Mutations in a minibinder against an EthD family reductase

The binder covers a largely hydrophobic surface, with polar and charged residues at its rim, where helices meet strands in an EthD family reductase from Bacteroidota. All structures and outcomes described here are model predictions, untested by experiment.

Target sequence: MIKVTILYPNGEGKTFDMDYYATKHIPMVKRLFGDDMKGATIDKGVAGGAPGAPVPYLAIGTLYFENIAAFQNGMKTYAQEIRADIPKFTNITPVVQISEVVE

Starting binder sequence: HHHHLTKAGKKAIKKAKKKAHLKKLEKLLKKAEKLAKNPNEASIREVEIILMQLYIFALLHEDVEPEAEKVIEKVDKLLKKMKQ

This is the structural model for those sequences.
Amino acid sequence: MIKVTILYPNGEGKTFDMDYYATKHIPMVKRLFGDDMKGATIDKGVAGGAPGAPVPYLAIGTLYFENIAAFQNGMKTYAQEIRADIPKFTNITPVVQISEVVE
Amino acid sequence: HHHHLTKAGKKAIKKAKKKAHLKKLEKLLKKAEKLAKNPNEASIREVEIILMQLYIFALLHEDVEPEAEKVIEKVDKLLKKMKQ
Repeated sequence: MIKVTILYPNGEGKTFDMDYYATKHIPMVKRLFGDDMKGATIDKGVAGGAPGAPVPYLAIGTLYFENIAAFQNGMKTYAQEIRADIPKFTNITPVVQISEVVE
Repeated sequence: HHHHLTKAGKKAIKKAKKKAHLKKLEKLLKKAEKLAKNPNEASIREVEIILMQLYIFALLHEDVEPEAEKVIEKVDKLLKKMKQ
């Protein structure tokens, strides 16, 4: 199982519309991938781990795929539609990590 | 004091960013081409990861989307050939 983690860094002038992300963007992405997507989670940043530190990420989205082929299937067809939706909820350039789920 | 980027300064920054993105695409393509010369389970996996990285890069960097799509096509062809 492959995990794609999308982290939206906190910063001066950075904004994130969680209501749109959770009720519009992620539901759209799940619909576009269909059965190729095994799950998704949405996290709102609450605090950094160090006392007094600003929260490092305003939001974290996590997408689960059976394998790389499942990710490729949706991206090949729908990448432009997904990209076009991003400015509707954020001006943040995300950090993206591809991980293999070990357990 | 206030610092303002001139119109020419903003254009130069945008051009430099695009050039850097194109260089990253070229690096990924060259890496995939090198891996494709010796197909095995490990090199196929590495090219699959490069392909995922290319899709993500194209998503994040609209300024080089056409160029990234061309590289994706080339890497996808390499991967298919490696799996034969």

The 84-residue binder initially lays its second helix across target residues including F71, M75, V96 and I98, while its third helix makes polar contacts with target Q72, Q80 and R83. Every mutation is in the binder, and each mutant is built on and compared with the incumbent, the best design so far.

Mutant 1. The mutations are E to Y at position 48 and L to H at position 60, where the original residues rest against target I68 and P94, respectively. Predicted binding worsens. Both replacements keep those partners, but binder Y55 leaves target Q72 and binder E65 loses its hydrogen bond to target Q80. Histidine may be too polar beside the proline, although either mutation could be responsible.

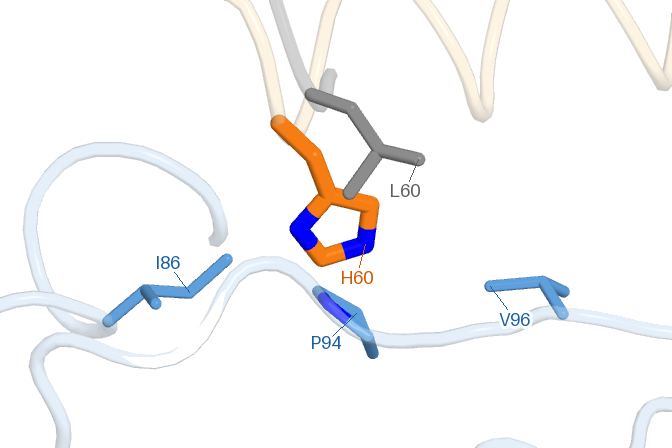
L to H at position 60 near target I86, P94 and V96, with the old side chain gray, the new one orange and target residues blue. The close-ups each come from a single predicted structure, whose polar contacts are dashed; the discussion ignores those that don't recur across predictions.

Mutant 2. E to D at position 69 accompanies D to E at position 76, changing residues that hydrogen-bond to target Q80 and Q72, respectively. The model leaves this variant less able to bind. Binder D69 has no lasting contact, and E76 only grazes target K76. Both charges are preserved, so side-chain length probably matters for at least one of these bonds.

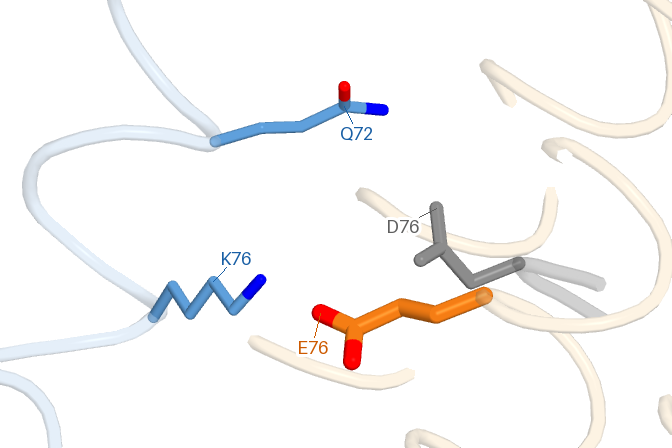
D to E at position 76, with target Q72 and K76.

Mutant 3. This mutant combines E to W at position 48, beside target I68, with M to I at position 52, where methionine nestles among target I2, I68, F71 and I98. When the pair is modeled, the complex is greatly destabilized. No reliable binding arrangement emerges, so the new contacts are unknown. A bulky indole or a stiff, branched isoleucine might fit poorly, but this is conjecture.

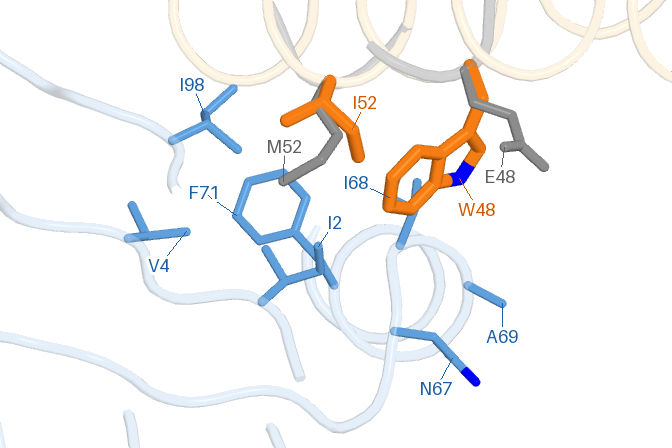
M to I at position 52 and E to W at position 48, overlaid on the earlier design's pose, with target residues including I2, I68, F71 and I98.

Mutant 4. E to G at position 48 and L to K at position 60 again replace the neighbors of target I68 and P94. Predicted affinity goes down. Glycine scarcely reaches I68, lysine hydrogen-bonds to the P94 backbone, and binder L59 loses target A79. Reduced nonpolar packing may outweigh the new bond, and glycine may also loosen the helix.

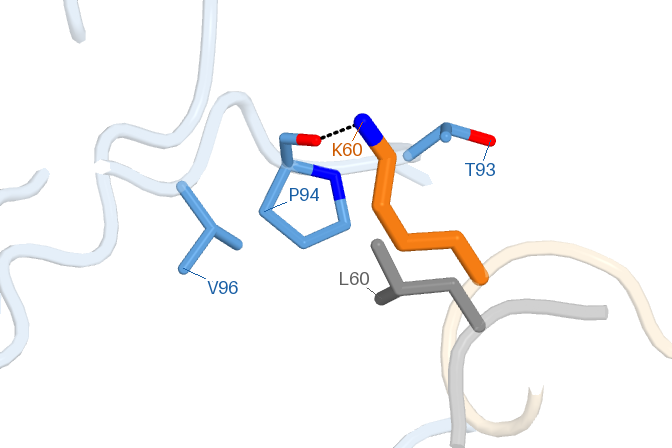
L to K at position 60, with target T93, P94 and V96.

Mutant 5. Y to W at position 55 is paired with E to V at position 65. The tyrosine lies against target F71, Q72, M75 and K76, and the glutamate forms a hydrogen bond with target Q80 and a salt bridge with target R83. Computed affinity is higher than the incumbent's, and both mutations are carried forward. Tryptophan trades Q72 for target A79, binder L51 picks up Q72, and valine keeps only a packing contact with R83. The larger ring plausibly covers the target helix better, though its contribution is not isolated.

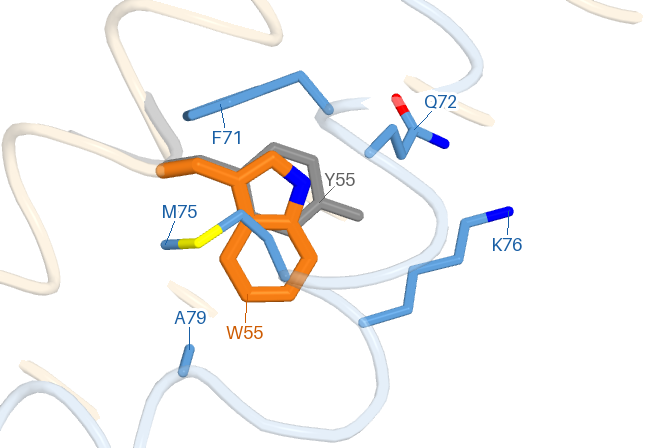
Y to W at position 55, with target F71, Q72, M75, K76 and A79.

Mutant 6. The mutations are L to I at position 51, which touches target Q72, and I to L at position 56, which touches target V96 and I98. Predicted binding holds, and the incumbent stays. Both residues keep their partners, and L56 adds target F71. Binder W55 also gains a hydrogen bond to Q72, and binder L59 reaches target I86, yet the extra contacts bring no net benefit.

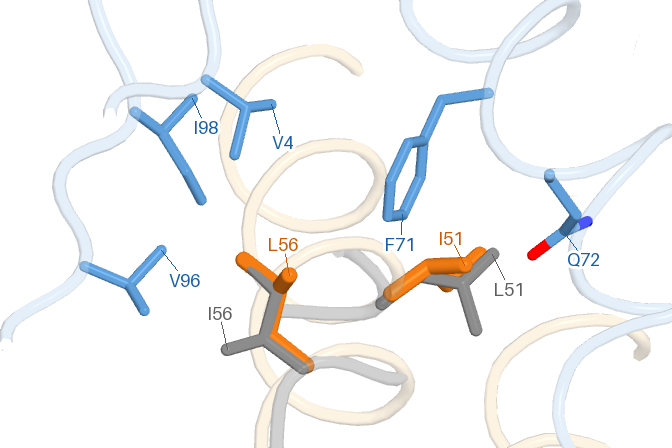
I to L at position 56 and L to I at position 51, with target F71, Q72, V96 and I98.

Mutant 7. W to Q at position 55 replaces the ring lying on target F71, M75, K76 and A79, while V to S at position 71 changes a residue with no persistent target contact. This variant is expected to bind less well. Glutamine touches M75 and hydrogen-bonds to the backbone of target Q72 but gives up the ring's other partners, and serine makes no lasting contact. Binder M52 loses target I2, and binder D76 loses its bond to Q72. Lost aromatic surface is the likeliest cause.

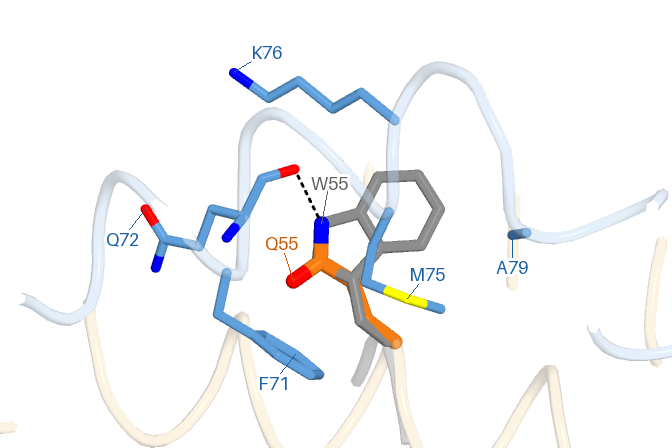
W to Q at position 55, with target F71, Q72, M75, K76 and A79.

Mutant 8. E to Q at position 62 alters a loop residue resting on target R83, and K to L at position 80 removes a positive charge near target K76. In the model, the stability of the complex is essentially unaffected, and neither mutation is kept. Glutamine only brushes R83, and leucine finds no stable partner. These peripheral charges may matter little, or their effects may cancel.

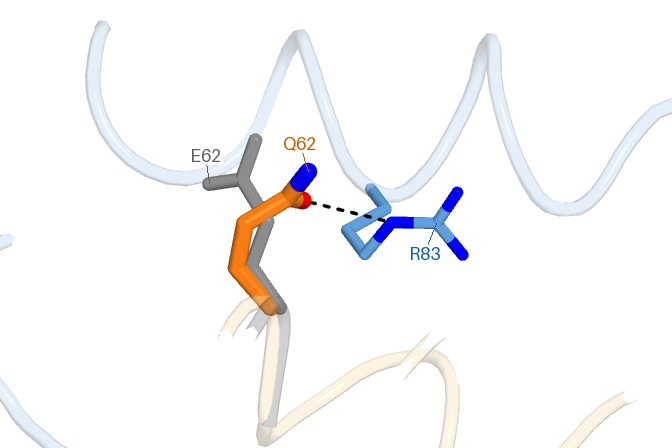
E to Q at position 62, with target R83.

Mutant 9. W to V at position 55 comes with L to I at position 60, changing the ring on the target helix and the residue beside target P94. Predicted affinity falls sharply. Isoleucine keeps P94, whereas valine retains target F71 and M75 but loses K76 and A79. The much smaller side chain at position 55 is the likelier culprit.

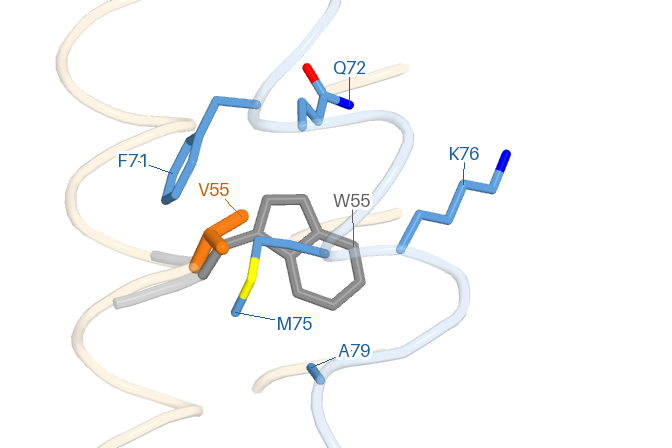
W to V at position 55, with target F71, Q72, M75, K76 and A79.

Mutant 10. E to Y at position 48, next to target I68, is combined with D to L at position 76. In the incumbent, this aspartate hydrogen-bonds to target Q72 and forms a salt bridge with target K76. Modeled affinity is far lower than the incumbent's. Tyrosine still meets I68, but leucine can form neither polar interaction and hardly contacts Q72. That loss is a plausible cause, although tyrosine, also present in mutant 1, may share the blame.

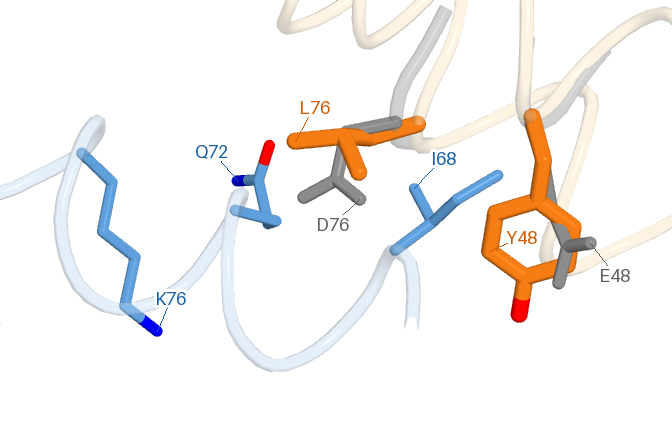
D to L at position 76 and E to Y at position 48, with target I68, Q72 and K76.

Mutant 11. The sole mutation is W to I at position 55, replacing the indole that spans target F71, M75, K76 and A79. Predicted binding worsens greatly. Isoleucine touches target F71, Q72 and M75 only. Binder M52 also loses target I2 and F71, and binder E48 loses target I68. Hydrophobicity alone seems insufficient here, and the broad ring may help seat neighboring residues.

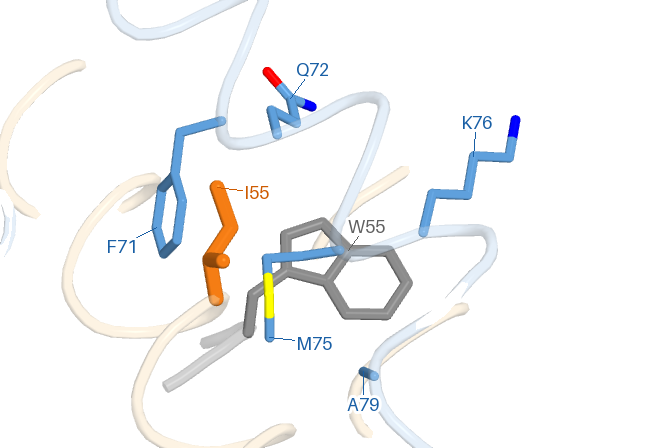
W to I at position 55, with target F71, Q72, M75, K76 and A79.

Mutant 12. L to R at position 60 changes only the residue against target P94. The variant is predicted to be less able to bind. Like lysine earlier, arginine hydrogen-bonds to the P94 backbone. With the mutation isolated, the result suggests that this bond is a poor substitute for nonpolar packing.

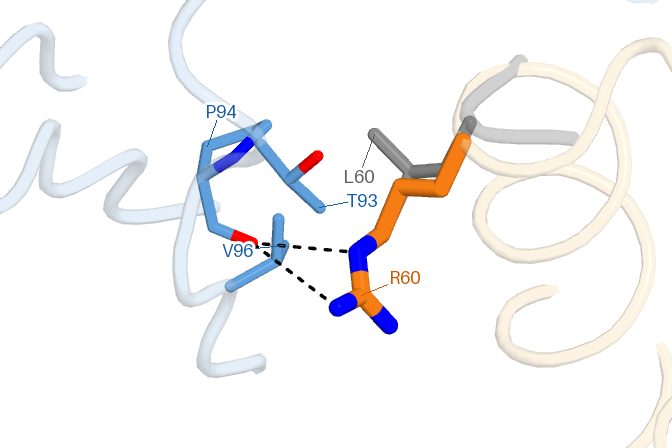
L to R at position 60, with target T93, P94 and V96.

Mutant 13. E to R at position 62 reverses the charge of the loop residue touching target R83. The modeled complex is about as stable as before, and the incumbent is retained. Arginine still lies against R83 despite their like charges. Together with mutant 8, this suggests that charge here counts for little, perhaps because solvent screens it.

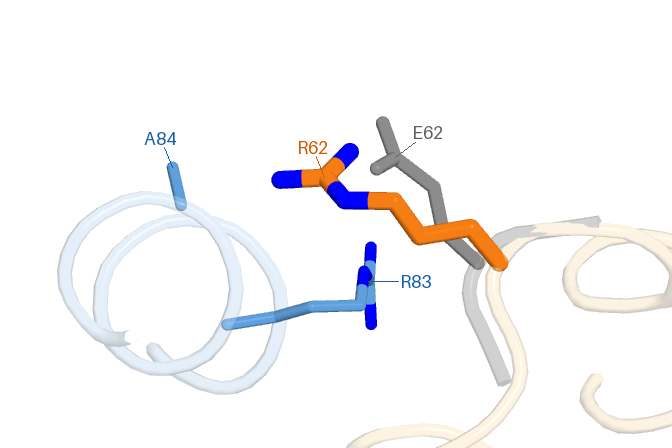
E to R at position 62, with target R83 and A84.

Mutant 14. L to I at position 51, beside target Q72, is now made alone. Predicted affinity goes up, and this mutant becomes the incumbent. Isoleucine keeps the contact, and binder W55 gains a hydrogen bond to Q72, possibly through a subtle change in local packing. That bond also appears in mutant 6, where leucine at position 56 may have offset the benefit.

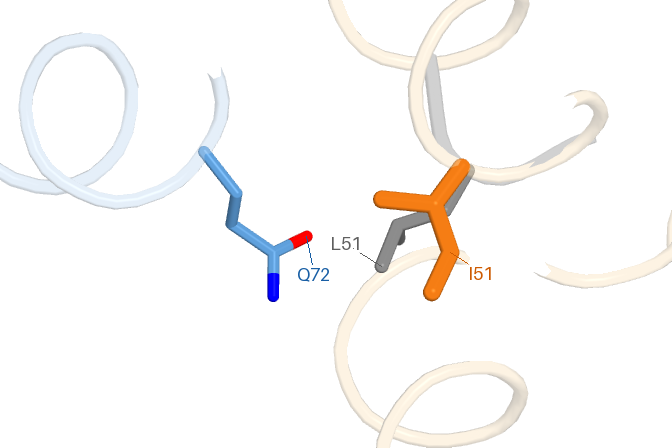
L to I at position 51, with target Q72.

Mutant 15. M to S at position 52 is paired with L to I at position 59. The methionine contacts target I2, I68, F71 and I98, and the leucine contacts target M75, A79, I82 and R83. Computed affinity drops far below the incumbent's. Isoleucine keeps the leucine's partners. Serine hydrogen-bonds to target Q72 but no longer reaches I2 or I98, and binder W55 loses F71 and its bond to Q72. An underfilled hydrophobic site at position 52 probably explains much of the drop.

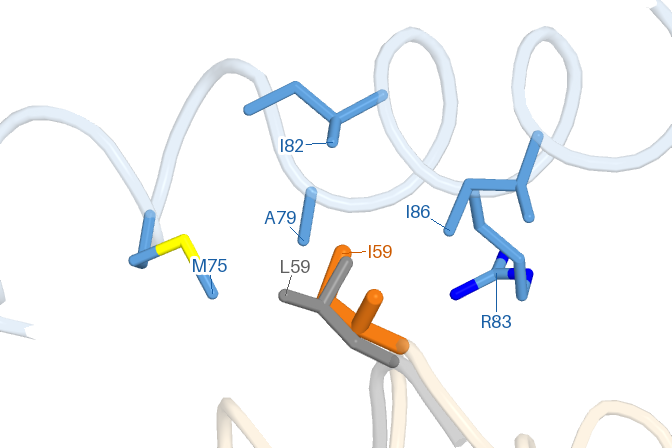
L to I at position 59, with target M75, A79, I82, R83 and I86.

Mutant 16. E to M at position 48 and M to Y at position 52 change residues that both touch target I68, the latter also reaching target I2, F71 and I98. Predicted binding weakens. Binder M48 keeps I68. Tyrosine meets target V4, F71 and I98 and hydrogen-bonds to the I98 backbone, but loses I2 and I68. Binder I56 and L59 lose target I98 and M75, respectively, so the rigid ring may disturb packing that flexible methionine allows.

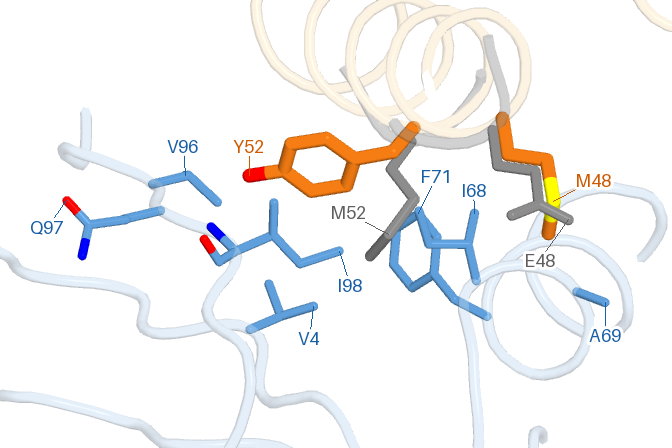
M to Y at position 52 and E to M at position 48, with target residues including V4, I68, F71 and I98.

Mutant 17. A to Y at position 58 accompanies L to F at position 60. The alanine's backbone hydrogen-bonds to target R83, and the leucine touches target P94. The model finds this variant better able to bind, and both mutations are kept. Tyrosine lies along target A79, Q80 and R83, while phenylalanine reaches target I86 and V96 as well as P94. Binder W55 loses its bond to target Q72. Broader packing likely compensates, although neither ring can be credited separately.

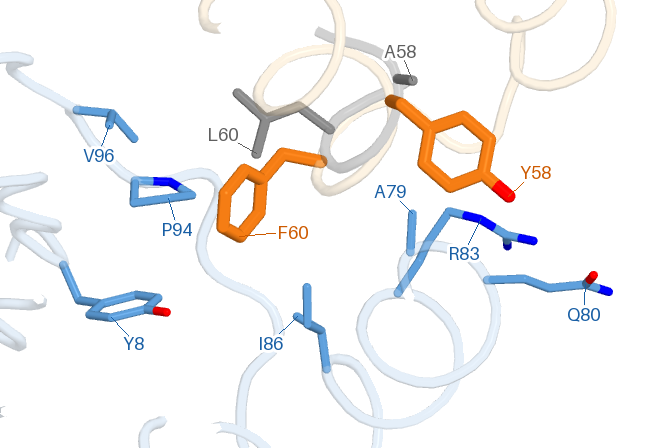
L to F at position 60 and A to Y at position 58, with target residues including A79, Q80, R83, I86, P94 and V96.

Mutant 18. L to R at position 59 replaces a side chain now lodged among target M75, I82 and R83. When it is modeled, the complex is strongly destabilized. Arginine keeps M75 and I82 and hydrogen-bonds to target H25, but loses R83. Placing a positive charge in mostly nonpolar surroundings near another arginine probably costs more than the bond returns.

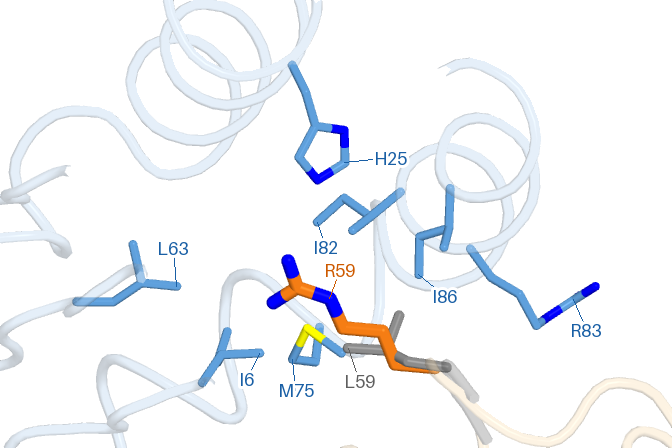
L to R at position 59, with target residues including H25, M75, I82 and R83.

The best design overall is mutant 17, which carries I51, W55, Y58, F60 and V65. Its interface is modeled with confidence, and its predicted binding is far better than that of the starting design.

Final binder sequence: HHHHLTKAGKKAIKKAKKKAHLKKLEKLLKKAEKLAKNPNEASIREVEIIIMQLWIFYLFHEDVVPEAEKVIEKVDKLLKKMKQ

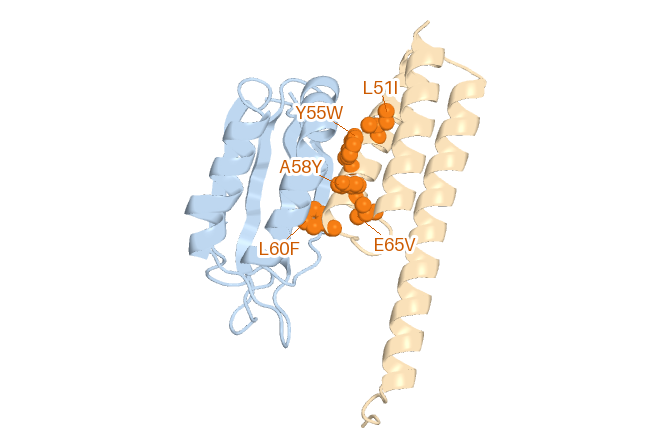
The final complex, with the target pale blue, the binder pale orange and side chains that differ from the start as orange spheres.

For this target, the predictions favor a hydrophobic face on the binder's second helix. Its core is a long, flexible methionine at position 52 among target I2, I68, F71 and I98, a broad tryptophan at 55 across target F71, M75, K76 and A79, and a nonpolar leucine at 59 against target M75 and I82. Isoleucine suits position 51, beside target Q72, and is retained at 56, against target V96 and I98. Aromatic residues at 58 and 60, favored as a pair, extend coverage toward target Q80 and P94.

At the rim, the predictions favor keeping aspartate at binder position 76 for target Q72 and K76. Glutamate stays at 48, though its replacements all come with other mutations, and position 62 tolerates either charge. The models argue against shrinking position 55, placing positive charge at 59 or 60 and, less conclusively, replacing methionine at 52. In these predictions, a new hydrogen bond does not make up for lost hydrophobic packing in the core.